A nanobody against a bacterial deazaflavin-dependent oxidoreductase

A leucine on one strand of the target offers a binder both a greasy side chain and a backbone free to hydrogen bond. Around it lie a short helix and loops bearing arginines and aspartates. The target is a bacterial deazaflavin-dependent oxidoreductase of the nitroreductase family, and the binder is a nanobody of 113 residues. All structures and binding effects here come from computation, and none is an experimental finding.

Target sequence: MVLPERLAHFNRVVTNRVTGPFAGWLPGFGVVVHKGRRSGKEFRTPLNVFRTDEGFVVALTYGPDTDWVKNVLAAGHADLVTRGRKWRVSDPRLMHDGSRRPMPPGVRQFLGLVGVEDFLLLRRE

Starting nanobody: QVQLQESGGGLVQPGGSLRLSCAASGTIFNLKYMGWYRQAPGKERELVASINKNGRADYAESVEGRFTISRDNVKNTLYLQMNSLKPEDTAMYYCRDYYDNSWGQGTQVTVSS

The predicted pose of the binder on its target:
């Protein structure tokens, strides 16, 4: 199960309009800057991101087959704007975890309700 | 940990065909999301094709219609059928398992007249 359509639409619109320039400062929020694998153009995609010991983890609320995930996997690197900073990230890999252990406990339960079990791990450079 | 070994590369004339294989061994829990990459001398490594857990394939524009990625989960082997080969397809080809973040050692494909 993924997020309801209205909630997903509201979240994207509000994030882009209200928090756009400041999305990188909010805890648990970030923007991935990635290069289109066909066009070569730069794209910016808001996402939920959390720190790990080696870098960052992103819950794949729309699954691992979205264009931004494919772009990051294809390039092998990206820039990530979070916590008021721009980070170079590399070595992207997928992770499946039915217990959602990479997430904080409250987030873990929410993702369980919507059926998210896939994550993208990114190494901080 | 999955170990990946590519094979099937070689020298071929323009317009020819090759079939690359990537054998997986080690601790395997079904290869879910895999891809083929290539790297030509002096260029960045680029994605050629990927195949997800449901068998859906995604291709680089430069190879679409000429290359076909496939997977045999019984043999734990990933394939890349390369038809209508061009000199610009010359590169070292690597396979990758995205969930285990494993890469093979590569197999050379050379297309020249």
């Amino acid at each position: 199960m993924v997020l309801p359509e209205r909630l997903a639409h509201f979240n994207r619109v509000v994030t882009n309009r209200v928090t756009g320039p400041f999305a990188g400062w909010l805890p648990g929020f970030g923007v991935v800057v990635h290069k289109g694998r066909r066009s070569g153009k730069e794209f910016r995609t808001p996402l939920n991101v959390f720190r790990t010991d080696e870098g960052f983890v992103v819950a794949l609320t729309y699954g691992p087959d979205t264009d931004w995930v494919k772009n990051v996997l294809a390039a092998g690197h990206a820039d990530l704007v979070t916590r008021g900073r721009k980070w170079r990230v590399s070595d992207p890999r997928l992770m499946h975890d039915g217990s959602r252990r990479p997430m904080p406990p409250g987030v873990r339960q929410f993702l369980g309700l919507v059926g998210v079990e896939d994550f993208l791990l990114l190494r901080r450079e | 940990q999955v170990q990946l070994q590519e094979s099937g590369g070689g020298l071929v004339q323009p317009g020819g065909s090759l079939r690359l294989s990537c054998a997986a061994s080690g601790t395997i829990f079904n290869l879910k999301y895999m891809g083929w990459y290539r790297q030509a001398p002096g260029k960045e490594r680029e994605l050629v094709a990927s195949i997800n857990k449901n068998g859906r394939a995604d291709y680089a524009e430069s190879v679409e219609g000429r290359f076909t990625i496939s997977r045999d989960n019984v043999k734990n082997t990933l394939y890349l059928q390369m038809n209508s080969l061009k000199p610009e397809d010359t590169a070292m080809y690597y396979c990758r398992d995205y969930y285990d973040n494993s890469w093979g050692q590569g197999t050379q494909v050379t297309v020249s007249s």

Residues are numbered sequentially along each chain, without an antibody numbering scheme. At the start, the nanobody's CDR3 lies along the target strand around L94, CDR1 and CDR2 meet the loop containing P64 and D65, and framework residues rest against the helix at L73 and A74. Each trial makes one mutation in the template, meaning the best design so far.

The first trial is Y98H in CDR3. The tyrosine lies against target L73 and L94, and its backbone hydrogen bonds to that of L94. Predicted binding is essentially unchanged, and the template stays. Histidine keeps these contacts, while binder D58 gains a salt bridge to target K70. A smaller flat ring seems able to cover the leucines adequately.

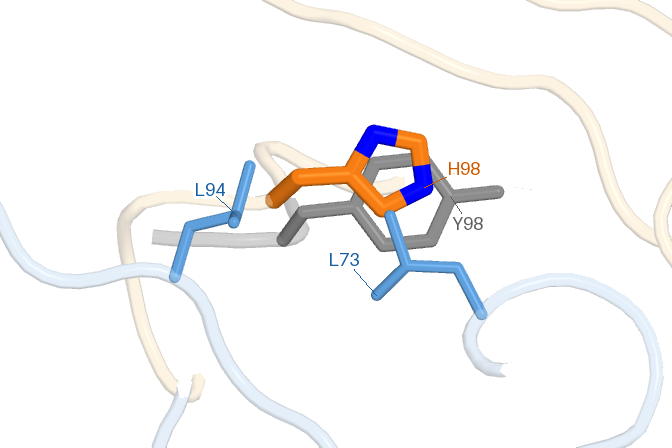
Y98H beside target L73 and L94, with the old side chain gray, the new one orange and target residues blue. Each close-up shows one of several predicted models, with close polar atoms joined by dashes; the text follows the consensus of the predictions, so the two can differ.

Y98K replaces the same leucine-facing ring with a flexible, charged chain. This variant is predicted to bind far worse. It has no reliable docked position, but a charge between two hydrocarbon side chains would probably be costly.

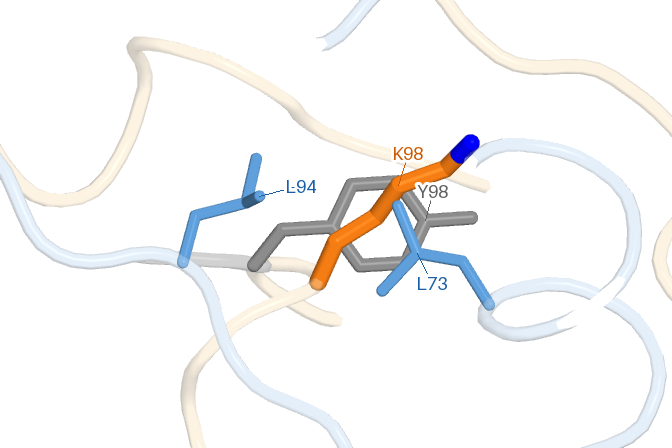
Y98K laid onto the template's pose, with target L73 and L94.

In CDR2, D58H changes an aspartate that forms a salt bridge with target R37. The modelled interface deteriorates sharply, and the nanobody's placement becomes uncertain. A mostly neutral histidine presumably cannot stand in for a carboxylate near R37, R38 and K70.

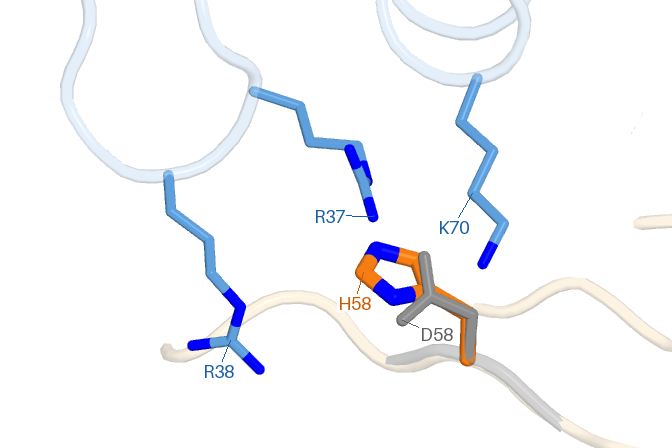
D58H laid onto the template's pose, with target R37, R38 and K70.

D58Y exchanges that partner of R37 for a tyrosine. The result is a much poorer predicted binder, again without a dependable pose. An aromatic ring can stack against arginine, but here that apparently does not make up for the lost charge.

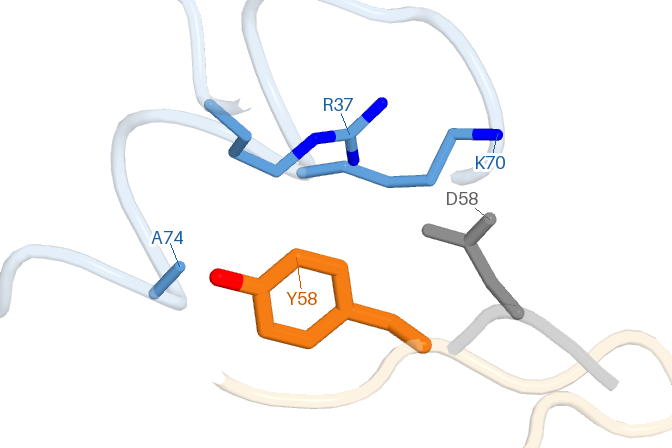
D58Y with target R37, K70 and A74.

Y33G removes a CDR1 side chain that contacts target P64 and L94 and hydrogen bonds to D65. Predicted binding is greatly reduced, and no convincing complex emerges. Glycine probably leaves a gap between the target's loop and strand, and may also loosen CDR1.

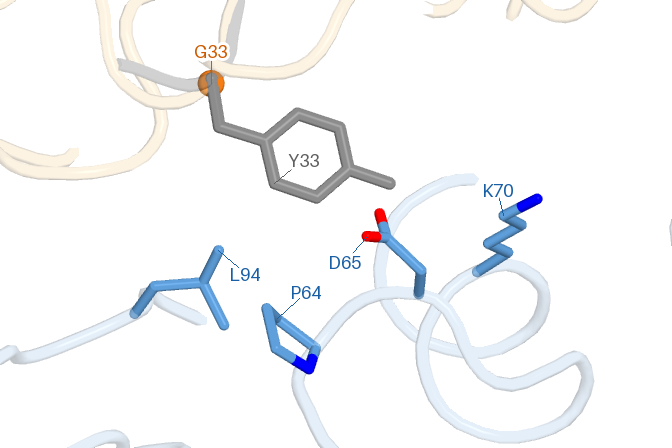
Y33G laid onto the template's pose, with target P64, D65, K70 and L94.

D58W puts the largest side chain in place of the aspartate paired with R37. It is predicted to bind much worse, with no settled pose. Histidine, tyrosine and tryptophan all remove the charge and add bulk, so these trials cannot separate the two effects.

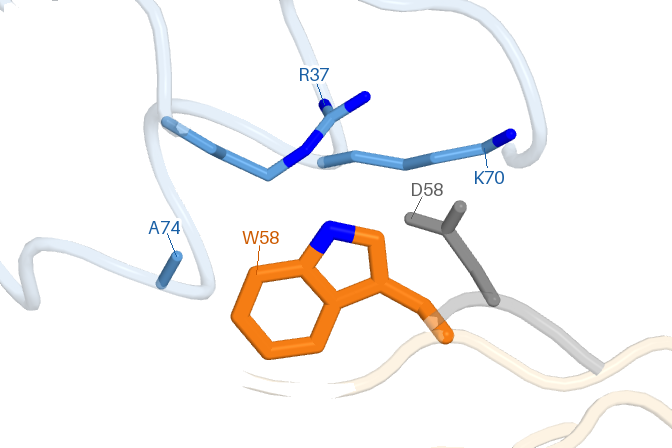
D58W with target R37, K70 and A74.

Y98I trades the ring over target L73 and L94 for a branched aliphatic chain. Predicted binding is reduced, and the docking is too uncertain to read contacts from. Hydrophobicity alone seems insufficient here, and a flat shape may matter more.

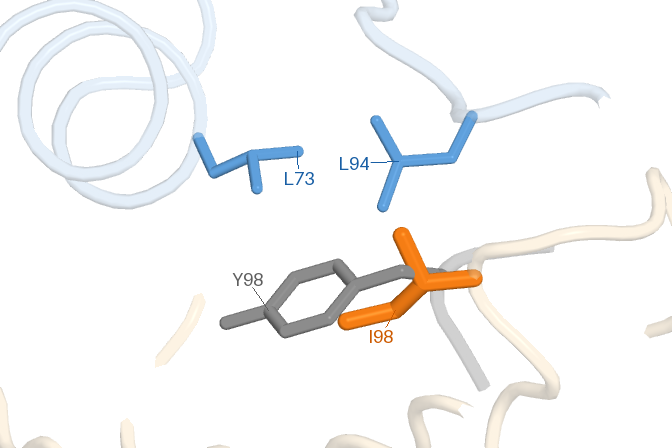
Y98I with target L73 and L94.

Next door in CDR3, Y99F removes the hydroxyl from a tyrosine that lies across target L94, M95 and H96 and hydrogen bonds to D118. The variant is a poorer predicted binder. Phenylalanine still covers those strand residues and touches D118, but the hydrogen bond is gone, which likely explains the loss.

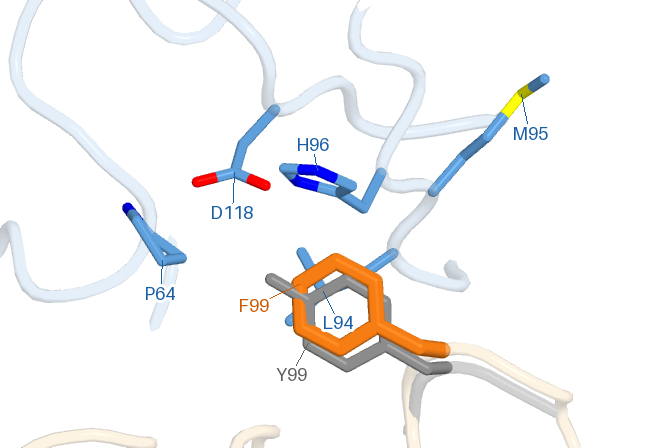
Y99F with target P64, L94, M95, H96 and D118.

R96Y replaces a CDR3 arginine that donates a hydrogen bond to the backbone of target P92. The modelled interface deteriorates badly, leaving no trustworthy pose. A rigid tyrosine may be unable to reach the carbonyl that the long, flexible arginine finds.

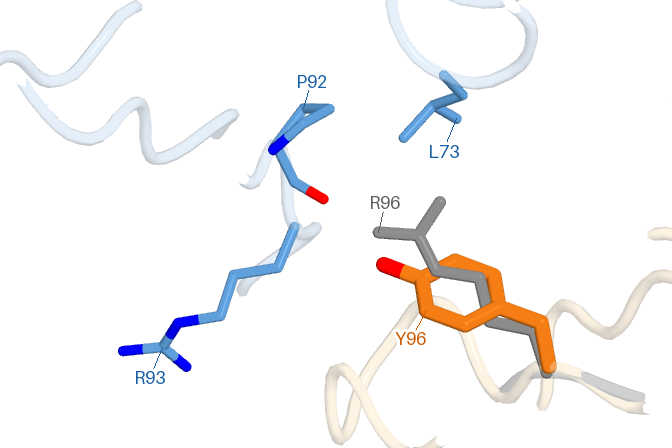
R96Y laid onto the template's pose, with target L73, P92 and R93.

Y59S shortens a CDR2 residue that has a backbone hydrogen bond with target R38. Predicted binding stays about the same, so the mutation is not carried forward. Serine makes no persistent contact with the target, while binder Y99 now also presses against target D118. Both the ring at 59 and its link to R38 appear dispensable.

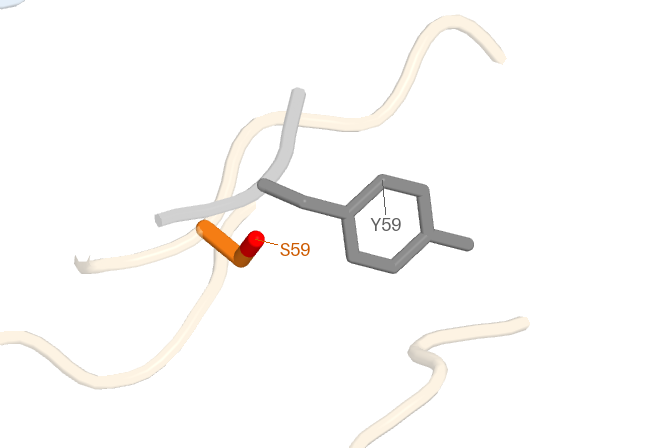
Y59S, with no target residue near enough to be drawn.

Y98S strips away the ring that covers target L73 and L94. This design is predicted to bind worse. Serine retains the backbone hydrogen bond and some contact with L94 but loses L73, which binder Y33 now touches. The backbone pairing evidently survives without a ring, though the thinner packing seems to carry a cost.

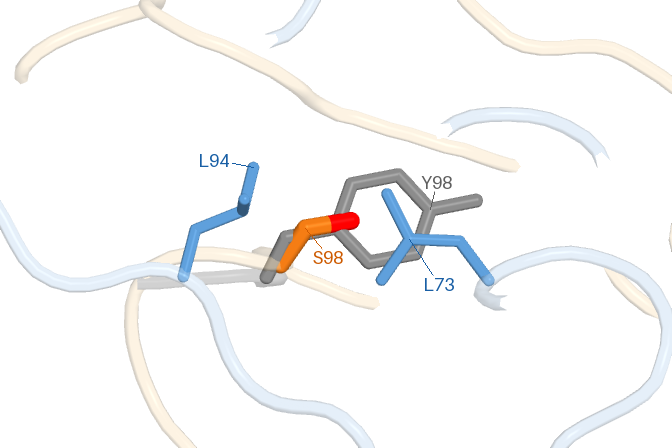
Y98S with target L73 and L94.

Y99L substitutes leucine for the tyrosine that spans target L94 to H96 and bonds to D118. Predicted binding is strongly reduced, and the complex has no well-defined arrangement. The drop exceeds that with phenylalanine, suggesting that the ring contributes as well as the hydroxyl.

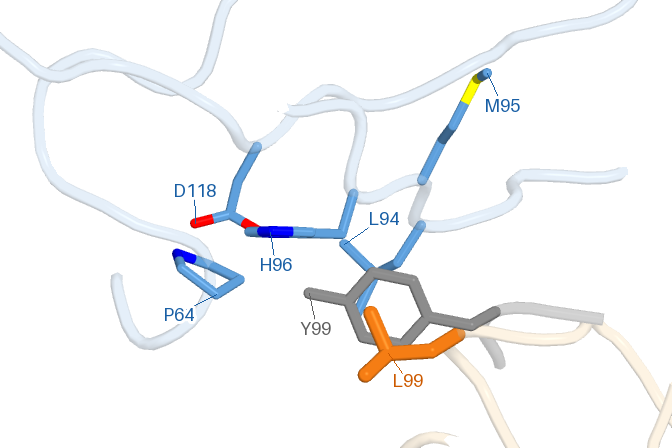
Y99L with target P64, L94, M95, H96 and D118.

N52F alters a CDR2 asparagine that rests against target D65 and hydrogen bonds to it. The modelled interface improves, and this design becomes the template. Phenylalanine gives up the hydrogen bond but covers both P64 and D65. Binder Y33 loses contact with P64 and gains L73, binder K32 and R56 form salt bridges with target D118 and D65 respectively, and binder N101 loses its hydrogen bond to target D91. Aromatic rings pack well on proline, which may explain the gain, although the new ion pairs could share in it.

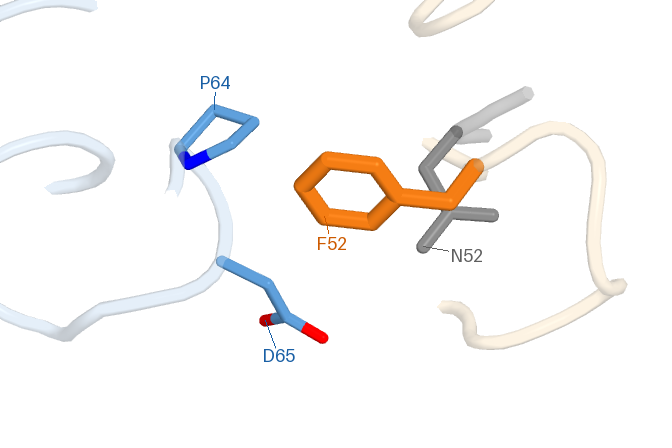
N52F with target P64 and D65.

Y99L is then made in the template carrying F52, where the tyrosine contacts target L94, M95, H96 and D118 and still hydrogen bonds to D118. The variant is a far poorer predicted binder and cannot be placed with confidence. The altered CDR2 apparently does not relieve the need for this tyrosine.

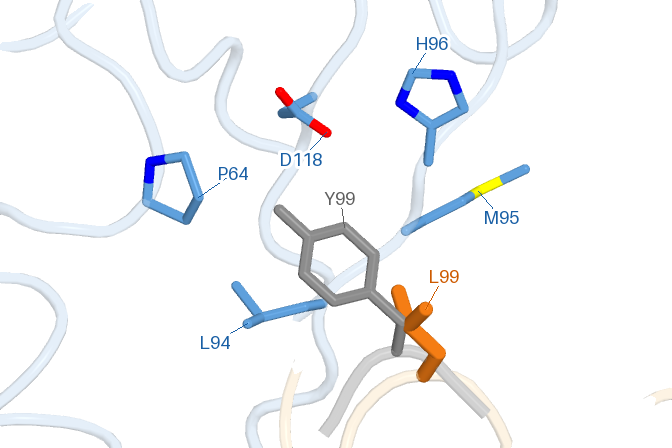
Y99L in the F52 template, with target P64, L94, M95, H96 and D118.

Y98F takes the hydroxyl off the ring lying on target L73 and L94. Predicted binding is improved, and the mutation joins N52F in the template. Phenylalanine keeps both leucine contacts and the backbone hydrogen bond, so the contacts alone do not explain the gain. Perhaps it helps to shed a polar group that had no partner on the target.

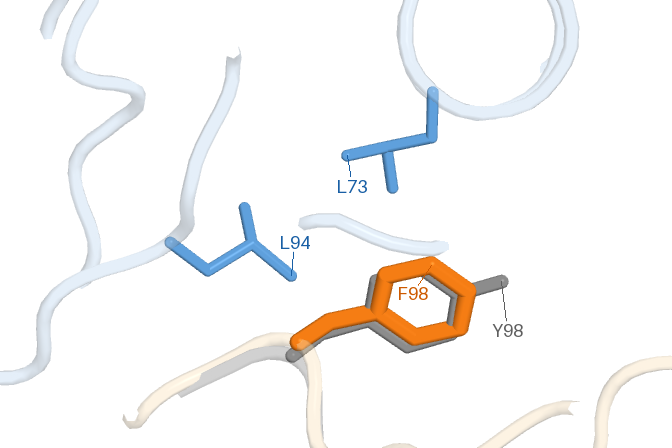
Y98F with target L73 and L94.

A57T enlarges a CDR2 alanine that makes no lasting contact with the target. The design is predicted to bind far worse and is set aside. Threonine makes no lasting contact either, yet binder K32 loses its hydrogen bond to target H96 and its salt bridge to D118. The cause is unclear, though a branched side chain might disturb CDR2 and shift the whole nanobody.

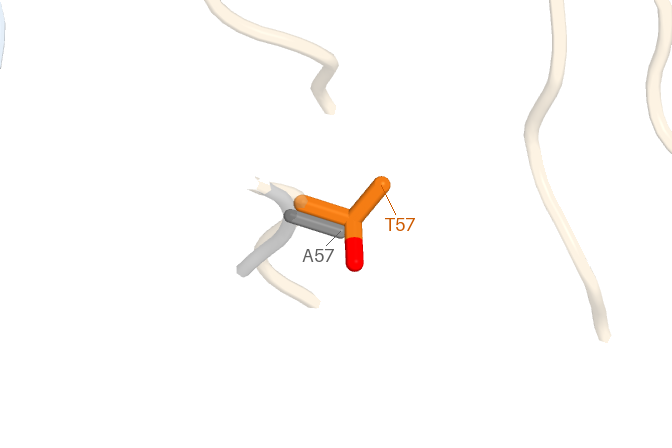
A57T, with no target residue close enough to be drawn.

The best design overall carries N52F and Y98F. It is a much better predicted binder than the starting nanobody, although confidence in its modelled interface is only moderate.

Final sequence: QVQLQESGGGLVQPGGSLRLSCAASGTIFNLKYMGWYRQAPGKERELVASIFKNGRADYAESVEGRFTISRDNVKNTLYLQMNSLKPEDTAMYYCRDFYDNSWGQGTQVTVSS

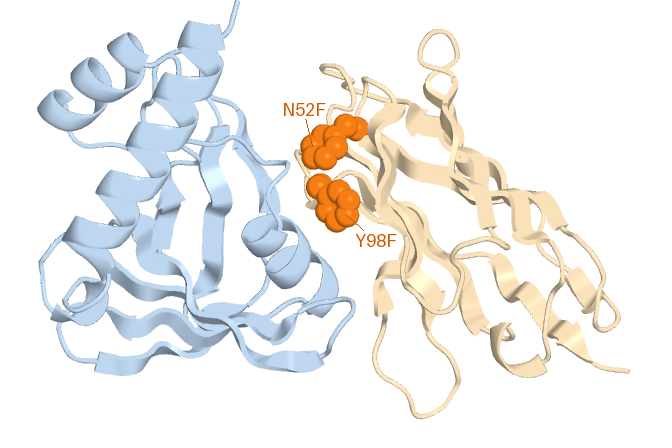
The whole final complex, with the target pale blue, the nanobody pale orange and the side chains of N52F and Y98F as orange spheres.

For this target, the predictions favor aromatic rings over the nonpolar part of the site, with hydrogen bonds and complementary charges around them. Target L73 and L94 are best covered by phenylalanine at binder position 98, alongside Y33, while P64 suits phenylalanine at 52. Position 99 calls for tyrosine, with its ring along the strand and its hydroxyl on target D118. Binder D58 is worth keeping opposite target R37 and K70, as is binder R96 for the backbone of P92. Binder K32 and R56 pair with the target's aspartates in the final model, though neither is tested directly, and position 59 tolerates serine. The predictions argue against lysine, isoleucine or serine at 98, phenylalanine or leucine at 99, rings at 58, tyrosine at 96, glycine at 33 and threonine at 57.